# Fitting a nanobody to a Lactococcus DUF5659 protein

A phenylalanine on a β-strand sits at the heart of this binding site, surrounded by hydrophobic side chains from a nanobody's CDR1 and CDR3 loops. It belongs to our target, a DUF5659 domain-containing protein from Lactococcus. All structures and binding effects here are computed, and only experiments could confirm them.

The target sequence, possibly one domain of the protein: MENLKDKMYFCYSNKQKDFLNQKGIASLFSARHAKTNKLFYVFYQSEELGQALTEFTEKKAEFFKNN

The starting nanobody: QVQLQESGGGLVAAGGSLRLSCAASGNIRRIVAMGWYRQAPGKERELVASITMNGITSYADSVKGRFTISRDNAKNTVYLAMASLKPEDTAVYYCAALAIESGLEYLTYDDFIYYWGQGTQVTVSS

The predicted pose of the binder on its target:
């Protein structure tokens, strides 16, 4: 069963956050993890987000393959 | 504290339409998303549609193309427009909100809190 809370995507990568923003996908907000103090951006799972995350992974893999 | 008030359920013939409403009120926490769940007799409750406070929507596959979630920013209200209704859509529909404390700088997963409405019955006759 899918729940609202499970649709939150926690992004700790500034590069990934910037990529998502360039695609027009904004975070809901940002915060720091209470235990690690690491900054993260919260995105809501959607079909658009899923497609963008797959694209990010493919572009990262292509970069390493060519370098 | 957030209170959720649902309305708009009822009996409708197959192929028909209904619009559910959910108004949020009370001591305001930061609501990050709202959604509609449904539970049919003998089945697990399932999330059918959700919307973020910045307008991002998501749908269960079983309702895509038939249900539309929307919100009215001025009234803190979300709506579920249900079209092409089928007998298998018969269920109690619950509004839910996911919220965090306003201004909270440091978070864990446990800081996200659910609020629930009382439920509204939707019955689709064949």
């Amino acid at each position: 069963m899918e729940n609202l809370k499970d649709k939150m995507y926690f992004c700790y990568s500034n590069k990934q956050k910037d990529f998502l923003n360039q695609k027009g996908i904004a975070s809901l907000f940002s915060a720091r993890h209470a235990k690690t103090n690491k900054l993260f951006y919260v995105f809501y799972q959607s079909e658009e987000l899923g497609q963008a995350l797959t694209e990010f992974t493919e572009k990262k893999a292509e970069f390493f393959k060519n370098n | 504290q957030v209170q959720l008030q649902e309305s708009g359920g009822g009996l409708v013939a197959a192929g028909g339409s209904l619009r559910l409403s959910c108004a949020a009120s009370g001591n305001i926490r930061r609501i990050v998303a709202m959604g509609w769940y449904r539970q049919a007799p003998g089945k697990e409750r399932e999330l059918v549609a959700s919307i973020t406070m910045n307008g991002i929507t998501s749908y269960a596959d079983s309702v895509k193309g038939r249900f539309t979630i929307s919100r009215d920013n001025a009234k803190n209200t979300v709506y579920l427009a249900m079209a092409s209704l089928k007998p298998e859509d018969t269920a109690v529909y619950y509004c839910a909100a996911l919220a965090i404390e306003s201004g909270l700088e440091y978070l864990t997963y446990d800081d996200f809190i659910y609020y629930w409405g009382q439920g509204t019955q939707v019955t689709v006759s064949s």

Numbering runs sequentially along each chain, not by an antibody scheme. A script chooses the substitutions, always in the nanobody, and each mutant is compared with the baseline, the best design so far.

## CDR3 along the target's strand

What happens with Glu105Ser and Leu107Ala? Glu105 makes a backbone hydrogen bond with target Arg32. Leu107 pairs its backbone with target Arg32 and Ala34 and rests against Ala31, Phe40 and that central phenylalanine, Phe29. The mutant is disfavored by the calculation and has no reliable placement. Lost hydrophobic bulk may matter, though the substitutions cannot be separated.

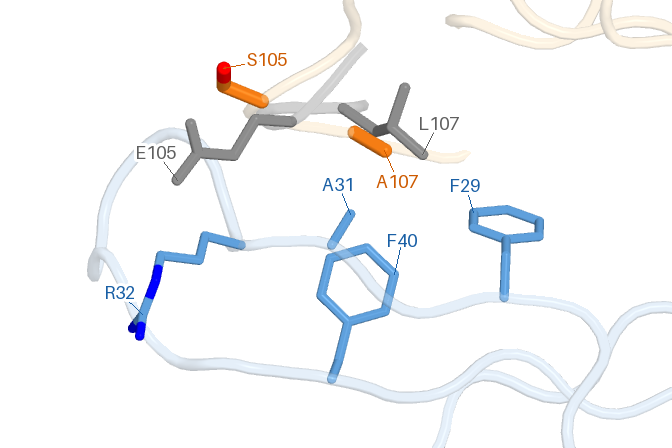
Leu107Ala and Glu105Ser near target Phe29, Ala31, Arg32 and Phe40, with old side chains gray, new ones orange and target residues blue. Only one of the repeated predictions is pictured each time, with dashes for its possible hydrogen bonds; the text follows the consensus of the predictions, so the two can differ.

How about Tyr106Asp with Leu107Tyr? Leu107 holds the contacts just described, while Tyr106 lies against target Arg32 and Ala34 and hydrogen-bonds to Asn37. The calculation disfavors this pair, leaving its position uncertain. Aspartate offers less surface, and tyrosine may be too large for leucine's place.

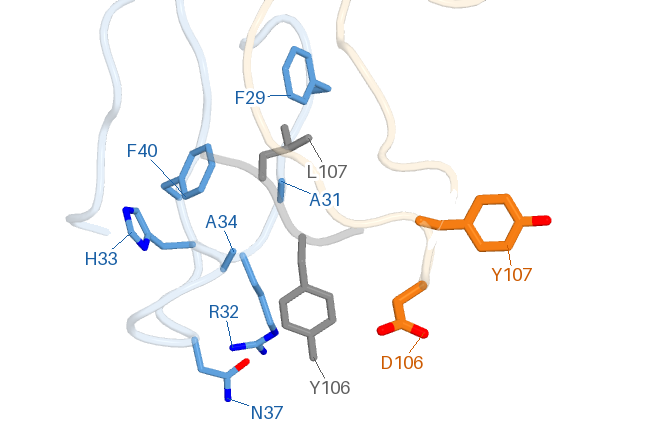
Leu107Tyr and Tyr106Asp, laid onto the earlier design's pose, near target Phe29, Arg32, Ala34 and Phe40.

And Tyr106Asp with Tyr109Asn? Besides Tyr106, this replaces a residue that touches target Lys5, bonds to it through the backbone and hydrogen-bonds to Asp6. The mutant is strongly disfavored, with no dependable binding geometry. Shedding both aromatic rings may remove too much contact surface.

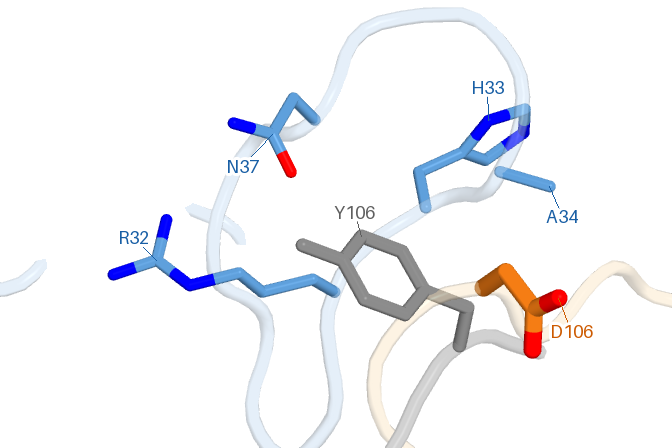
Tyr106Asp beside target Arg32, His33, Ala34 and Asn37.

What does Tyr106Arg do alone? It replaces the ring lying against target Arg32 and Ala34. The calculation favors it, and it becomes the baseline. Arg106 touches target Ala34 and hydrogen-bonds to its backbone. Nanobody Leu104 takes over the backbone bond to target Arg32 from Glu105 and reaches Phe29 and Ala31. A better-seated loop is a likelier explanation than charge, since the neighboring target arginine is also positive.

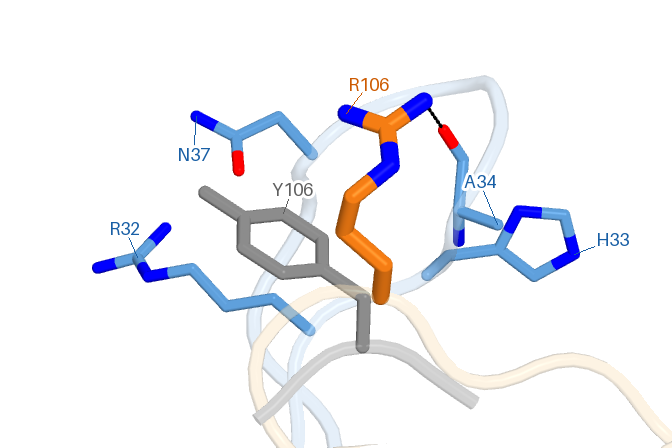
Tyr106Arg beside target Arg32, His33, Ala34 and Asn37.

What about Leu107Gly, which removes the side chain touching target Phe29, Ala31 and Phe40? This is disfavored. Gly107 keeps only the backbone bond with target Arg32, and nanobody Leu104 loses its new contacts. The leucine probably both covers a hydrophobic patch and steadies the loop.

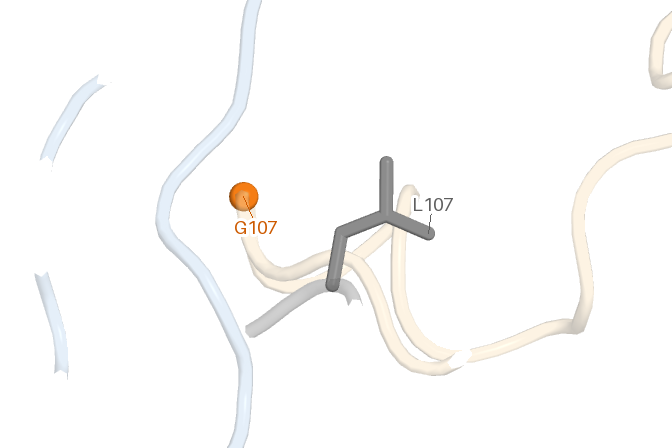
Leu107Gly, with the old binder laid onto the new pose and no target residue close enough to draw.

## The face toward target Leu4 and Tyr44

How does Ser50Tyr fare? The CDR2 serine hydrogen-bonds to target Tyr44. The substitution is heavily disfavored by the calculation, and the complex cannot be modelled with confidence. A large ring may be hard to accommodate in this spot.

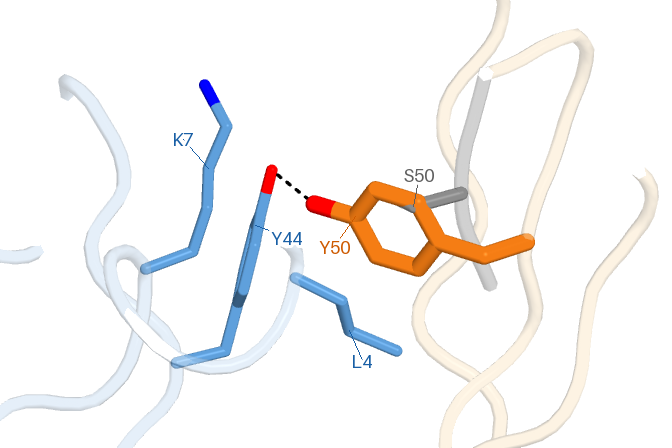
Ser50Tyr near target Leu4, Lys7 and Tyr44.

What comes of Gly35Ile? This CDR1 glycine only grazes target Leu4. The mutant is strongly disfavored and finds no convincing orientation. Glycine's lack of a side chain may be what leaves room for the target's leucine.

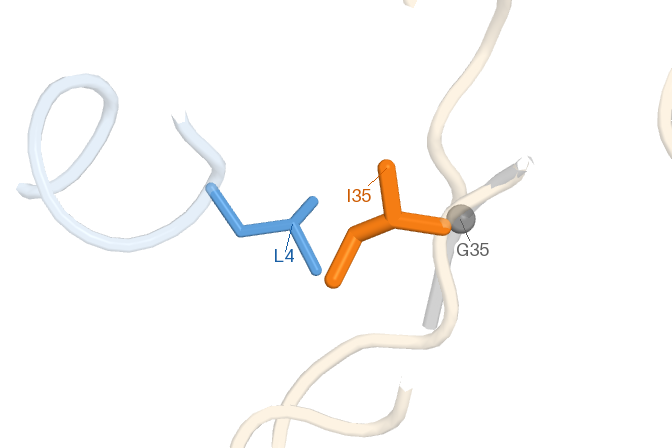
Gly35Ile, laid onto the earlier design's pose, beside target Leu4.

Where do Ala33Leu and Tyr109Thr lead? Ala33 brushes target Leu4, Met8 and Tyr44, while Tyr109 now touches target Lys5 and Phe10. The calculation disfavors the pair. Leu33 meets target Leu4 and Tyr44, but Thr109 retains only its backbone bond to Lys5. Nanobody Leu104 and Leu107 also lose contacts, so a loosened CDR3 may outweigh the gains.

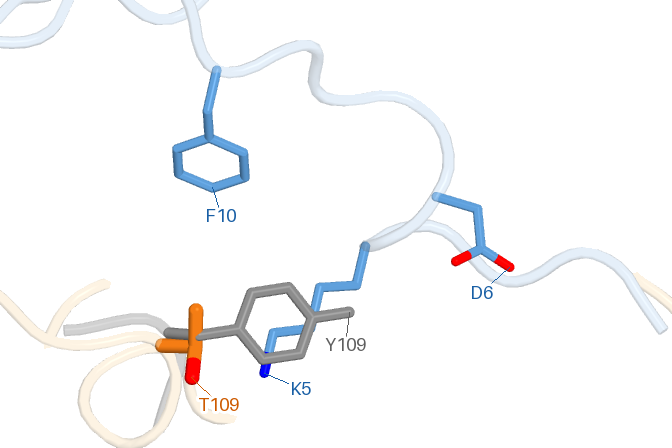
Tyr109Thr near target Lys5, Asp6 and Phe10.

What if Ser50Tyr comes with Arg106Trp? These replace the serine bonded to target Tyr44 and the arginine bonded to the backbone of target Ala34. The mutant is disfavored, though less than Ser50Tyr alone. Tyr50 contacts target Leu4, Lys7, Tyr44 and the Gln45 backbone, while Trp106 recovers the contacts of the original tyrosine. However, nanobody Ile56 loses target Tyr44, and Ser58 loses target Lys7. Tyr50 may fit at its neighbors' expense, and why tryptophan softens the penalty is unclear.

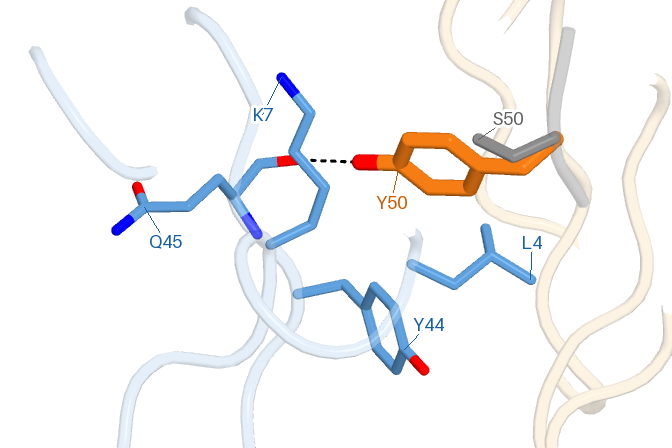
Ser50Tyr near target Leu4, Lys7, Tyr44 and Gln45.

## CDR3 around target Lys5

What is the effect of Leu98Arg? Leu98 nestles against target Leu4, Lys5 and Met8. The calculation strongly disfavors it and gives no trustworthy placement. A positive charge probably suits neither the hydrophobic surface nor the nearby lysine.

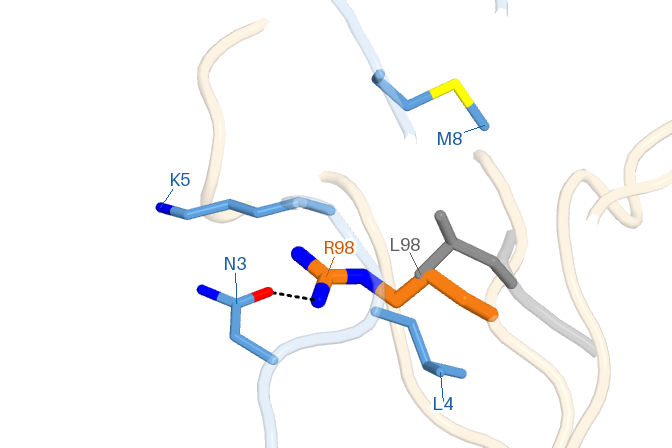
Leu98Arg near target Asn3, Leu4, Lys5 and Met8.

How do Leu98Phe and Tyr109Asn behave together? Both original residues touch target Lys5, and Tyr109 also reaches Phe10. This mutant is heavily disfavored too, its orientation unresolved. Phenylalanine may be the wrong shape, but the asparagine could equally be responsible.

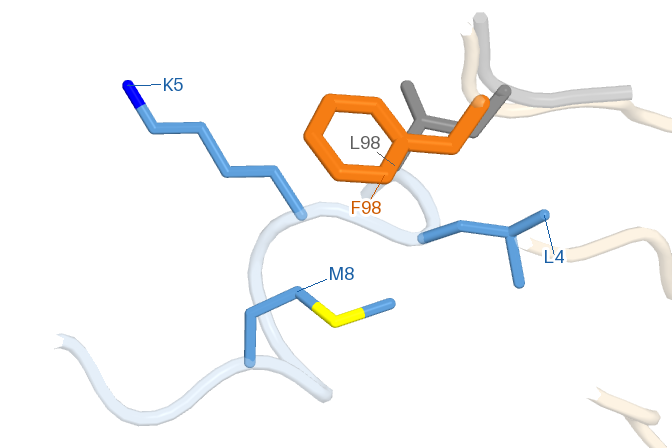
Leu98Phe near target Leu4, Lys5 and Met8.

What about Tyr109Pro with Tyr114Asn? Tyr109 touches target Lys5 and Phe10, while Tyr114 touches target Leu4 and Lys5 and bonds to the Lys5 backbone. The pair is favored by the calculation, and both substitutions enter the baseline. Pro109 keeps the backbone bond to target Lys5 and the Phe10 contact. Asn114 keeps the bond to the Lys5 backbone and adds one to target Asn3. Proline may stiffen the loop while asparagine matches a polar neighbor, but neither can take sole credit.

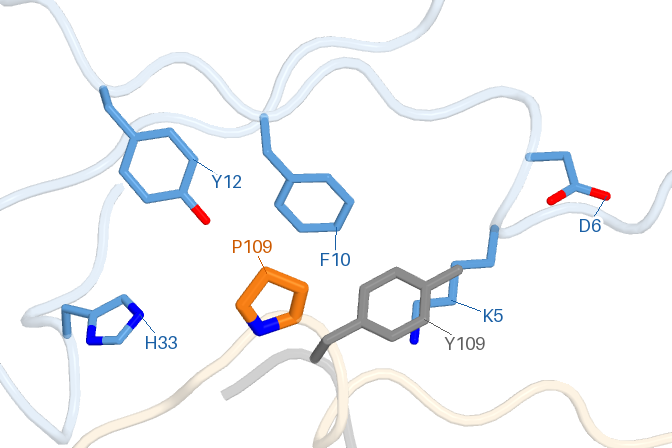
Tyr109Pro near target Lys5, Phe10, Tyr12 and His33.

## The strand patch and its surroundings

Does Glu105Tyr matter? In this baseline, Glu105 has no persistent target contact. The mutant is neither favored nor disfavored, so the baseline stands. Tyr105 makes no lasting contact either, which likely explains the indifference.

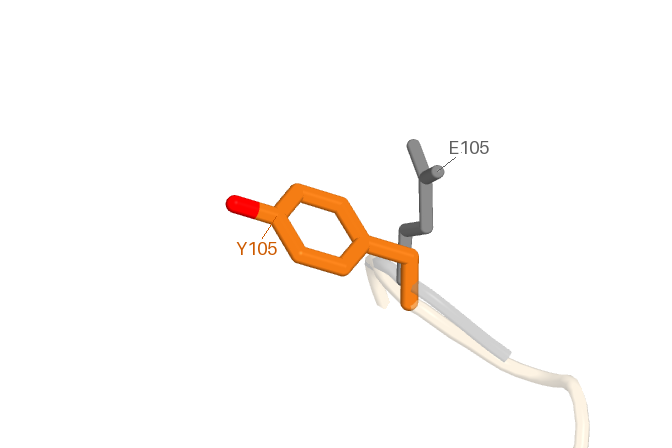
Glu105Tyr, with no target residue close enough to draw.

What follows from Met34Leu and Leu107Thr? Met34 skims target Leu4, while Leu107 touches target Ala31 and pairs its backbone with Arg32 and Ala34. The calculation strongly disfavors the mutant and cannot place it reliably. That agrees with the earlier losses at 107, although Met34Leu could also disturb the nanobody's fold.

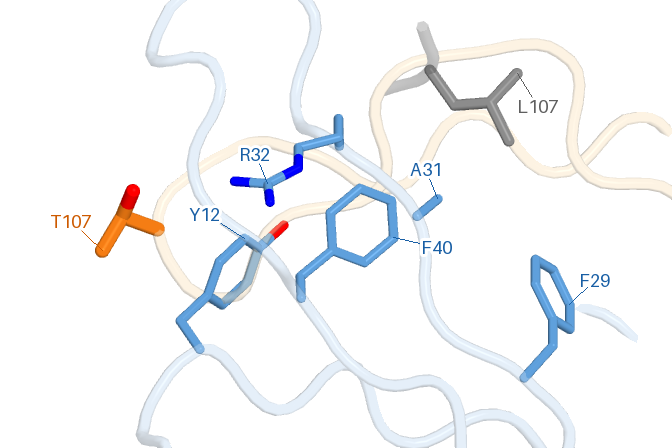
Leu107Thr, laid onto the earlier design's pose, near target Phe29, Ala31, Arg32 and Phe40.

And Gly35Thr with Phe112Tyr? Gly35 is close to target Leu4, and Phe112 sits among target Lys5, Phe10, Phe29, Phe40 and Val42. The pair is heavily disfavored, with no settled binding mode. Threonine may crowd the leucine, or tyrosine's hydroxyl may be buried without a partner.

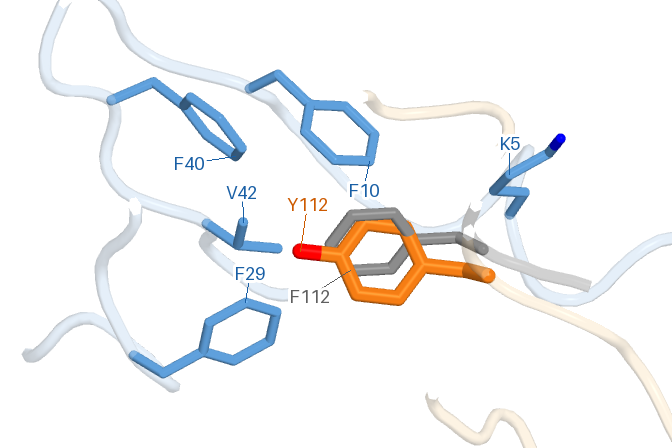
Phe112Tyr among target Lys5, Phe10, Phe29, Phe40 and Val42.

What do Ala33Thr and Arg106Asp bring? Ala33 lightly touches target Leu4 and Met8. Arg106 now lies against target Arg32 and Ala34 and bonds to Asn37. The calculation disfavors this mutant. Thr33 meets target Leu4, but Asp106 keeps only Ala34, and nanobody Asn114 loses its bond to target Asn3. Aspartate may be too short, despite a charge that should suit the target's arginine.

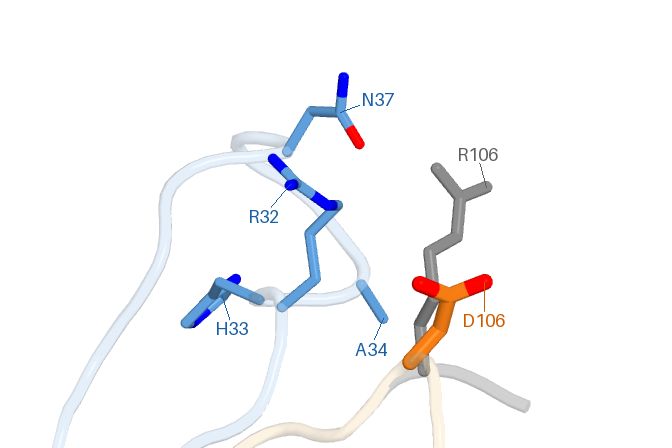
Arg106Asp beside target Arg32, His33, Ala34 and Asn37.

## CDR2 beside target Lys7

How do Ser58Glu and Asp110Ser fare? Ser58 touches target Tyr44, having lost its bond to Lys7, and Asp110 only grazes target Lys5. The mutant is favored by the calculation and becomes the baseline. Glu58 forms a salt bridge with target Lys7 and hydrogen-bonds to Tyr44, while nanobody Ser50 gives up its own Tyr44 bond. Ser110 remains marginal. The salt bridge is a plausible cause, but Ser58Glu is never tested alone.

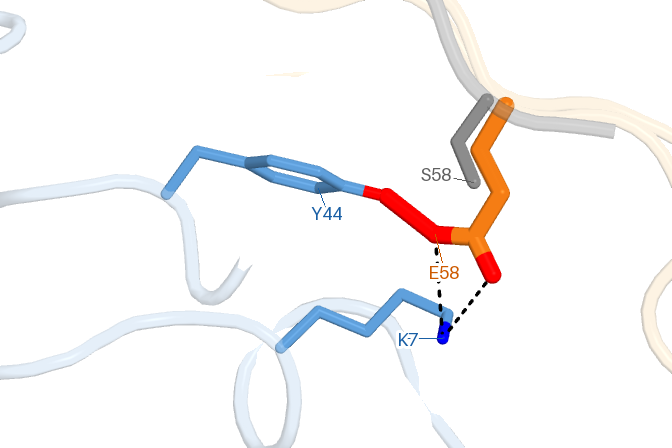
Ser58Glu beside target Lys7 and Tyr44.

## What this target wants

The best design carries Ser58Glu, Tyr106Arg, Tyr109Pro, Asp110Ser and Tyr114Asn. It is strongly favored over the starting nanobody, although its predicted interface is only moderately confident.

Its sequence: QVQLQESGGGLVAAGGSLRLSCAASGNIRRIVAMGWYRQAPGKERELVASITMNGITEYADSVKGRFTISRDNAKNTVYLAMASLKPEDTAVYYCAALAIESGLERLTPSDFINYWGQGTQVTVSS

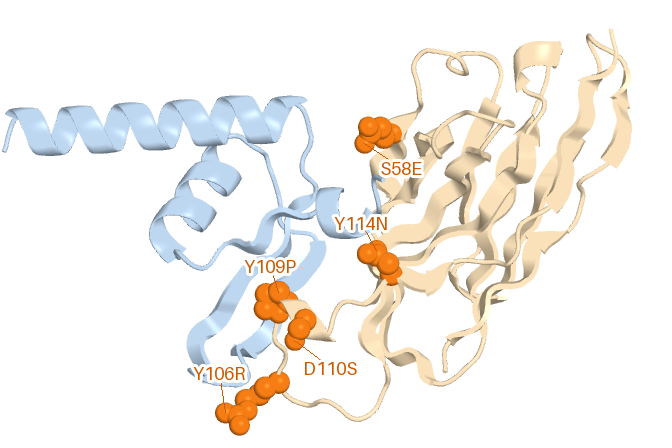
The final complex, with the target pale blue, the binder pale orange and side chains that differ from the start as orange spheres.

The predictions favor a closely fitted hydrophobic center. On the nanobody, that means Leu98 against target Leu4 and Met8, Phe112 in the aromatic cluster around target Phe29, and Leu107 on target Ala31 and Phe40, with its backbone paired to the target's.

Around that center, they favor a long arginine at 106, proline at 109 together with asparagine at 114, and glutamate at 58 facing target Lys7, tested only alongside serine at 110. Position 105 tolerates either glutamate or tyrosine.

They argue against adding bulk at nanobody Gly35 or Ser50, putting a positive charge at 98, or stripping the side chain from 107. Mutants with aspartate at 106, asparagine at 109 or larger residues at 33 are also disfavored, though always in combination with another substitution.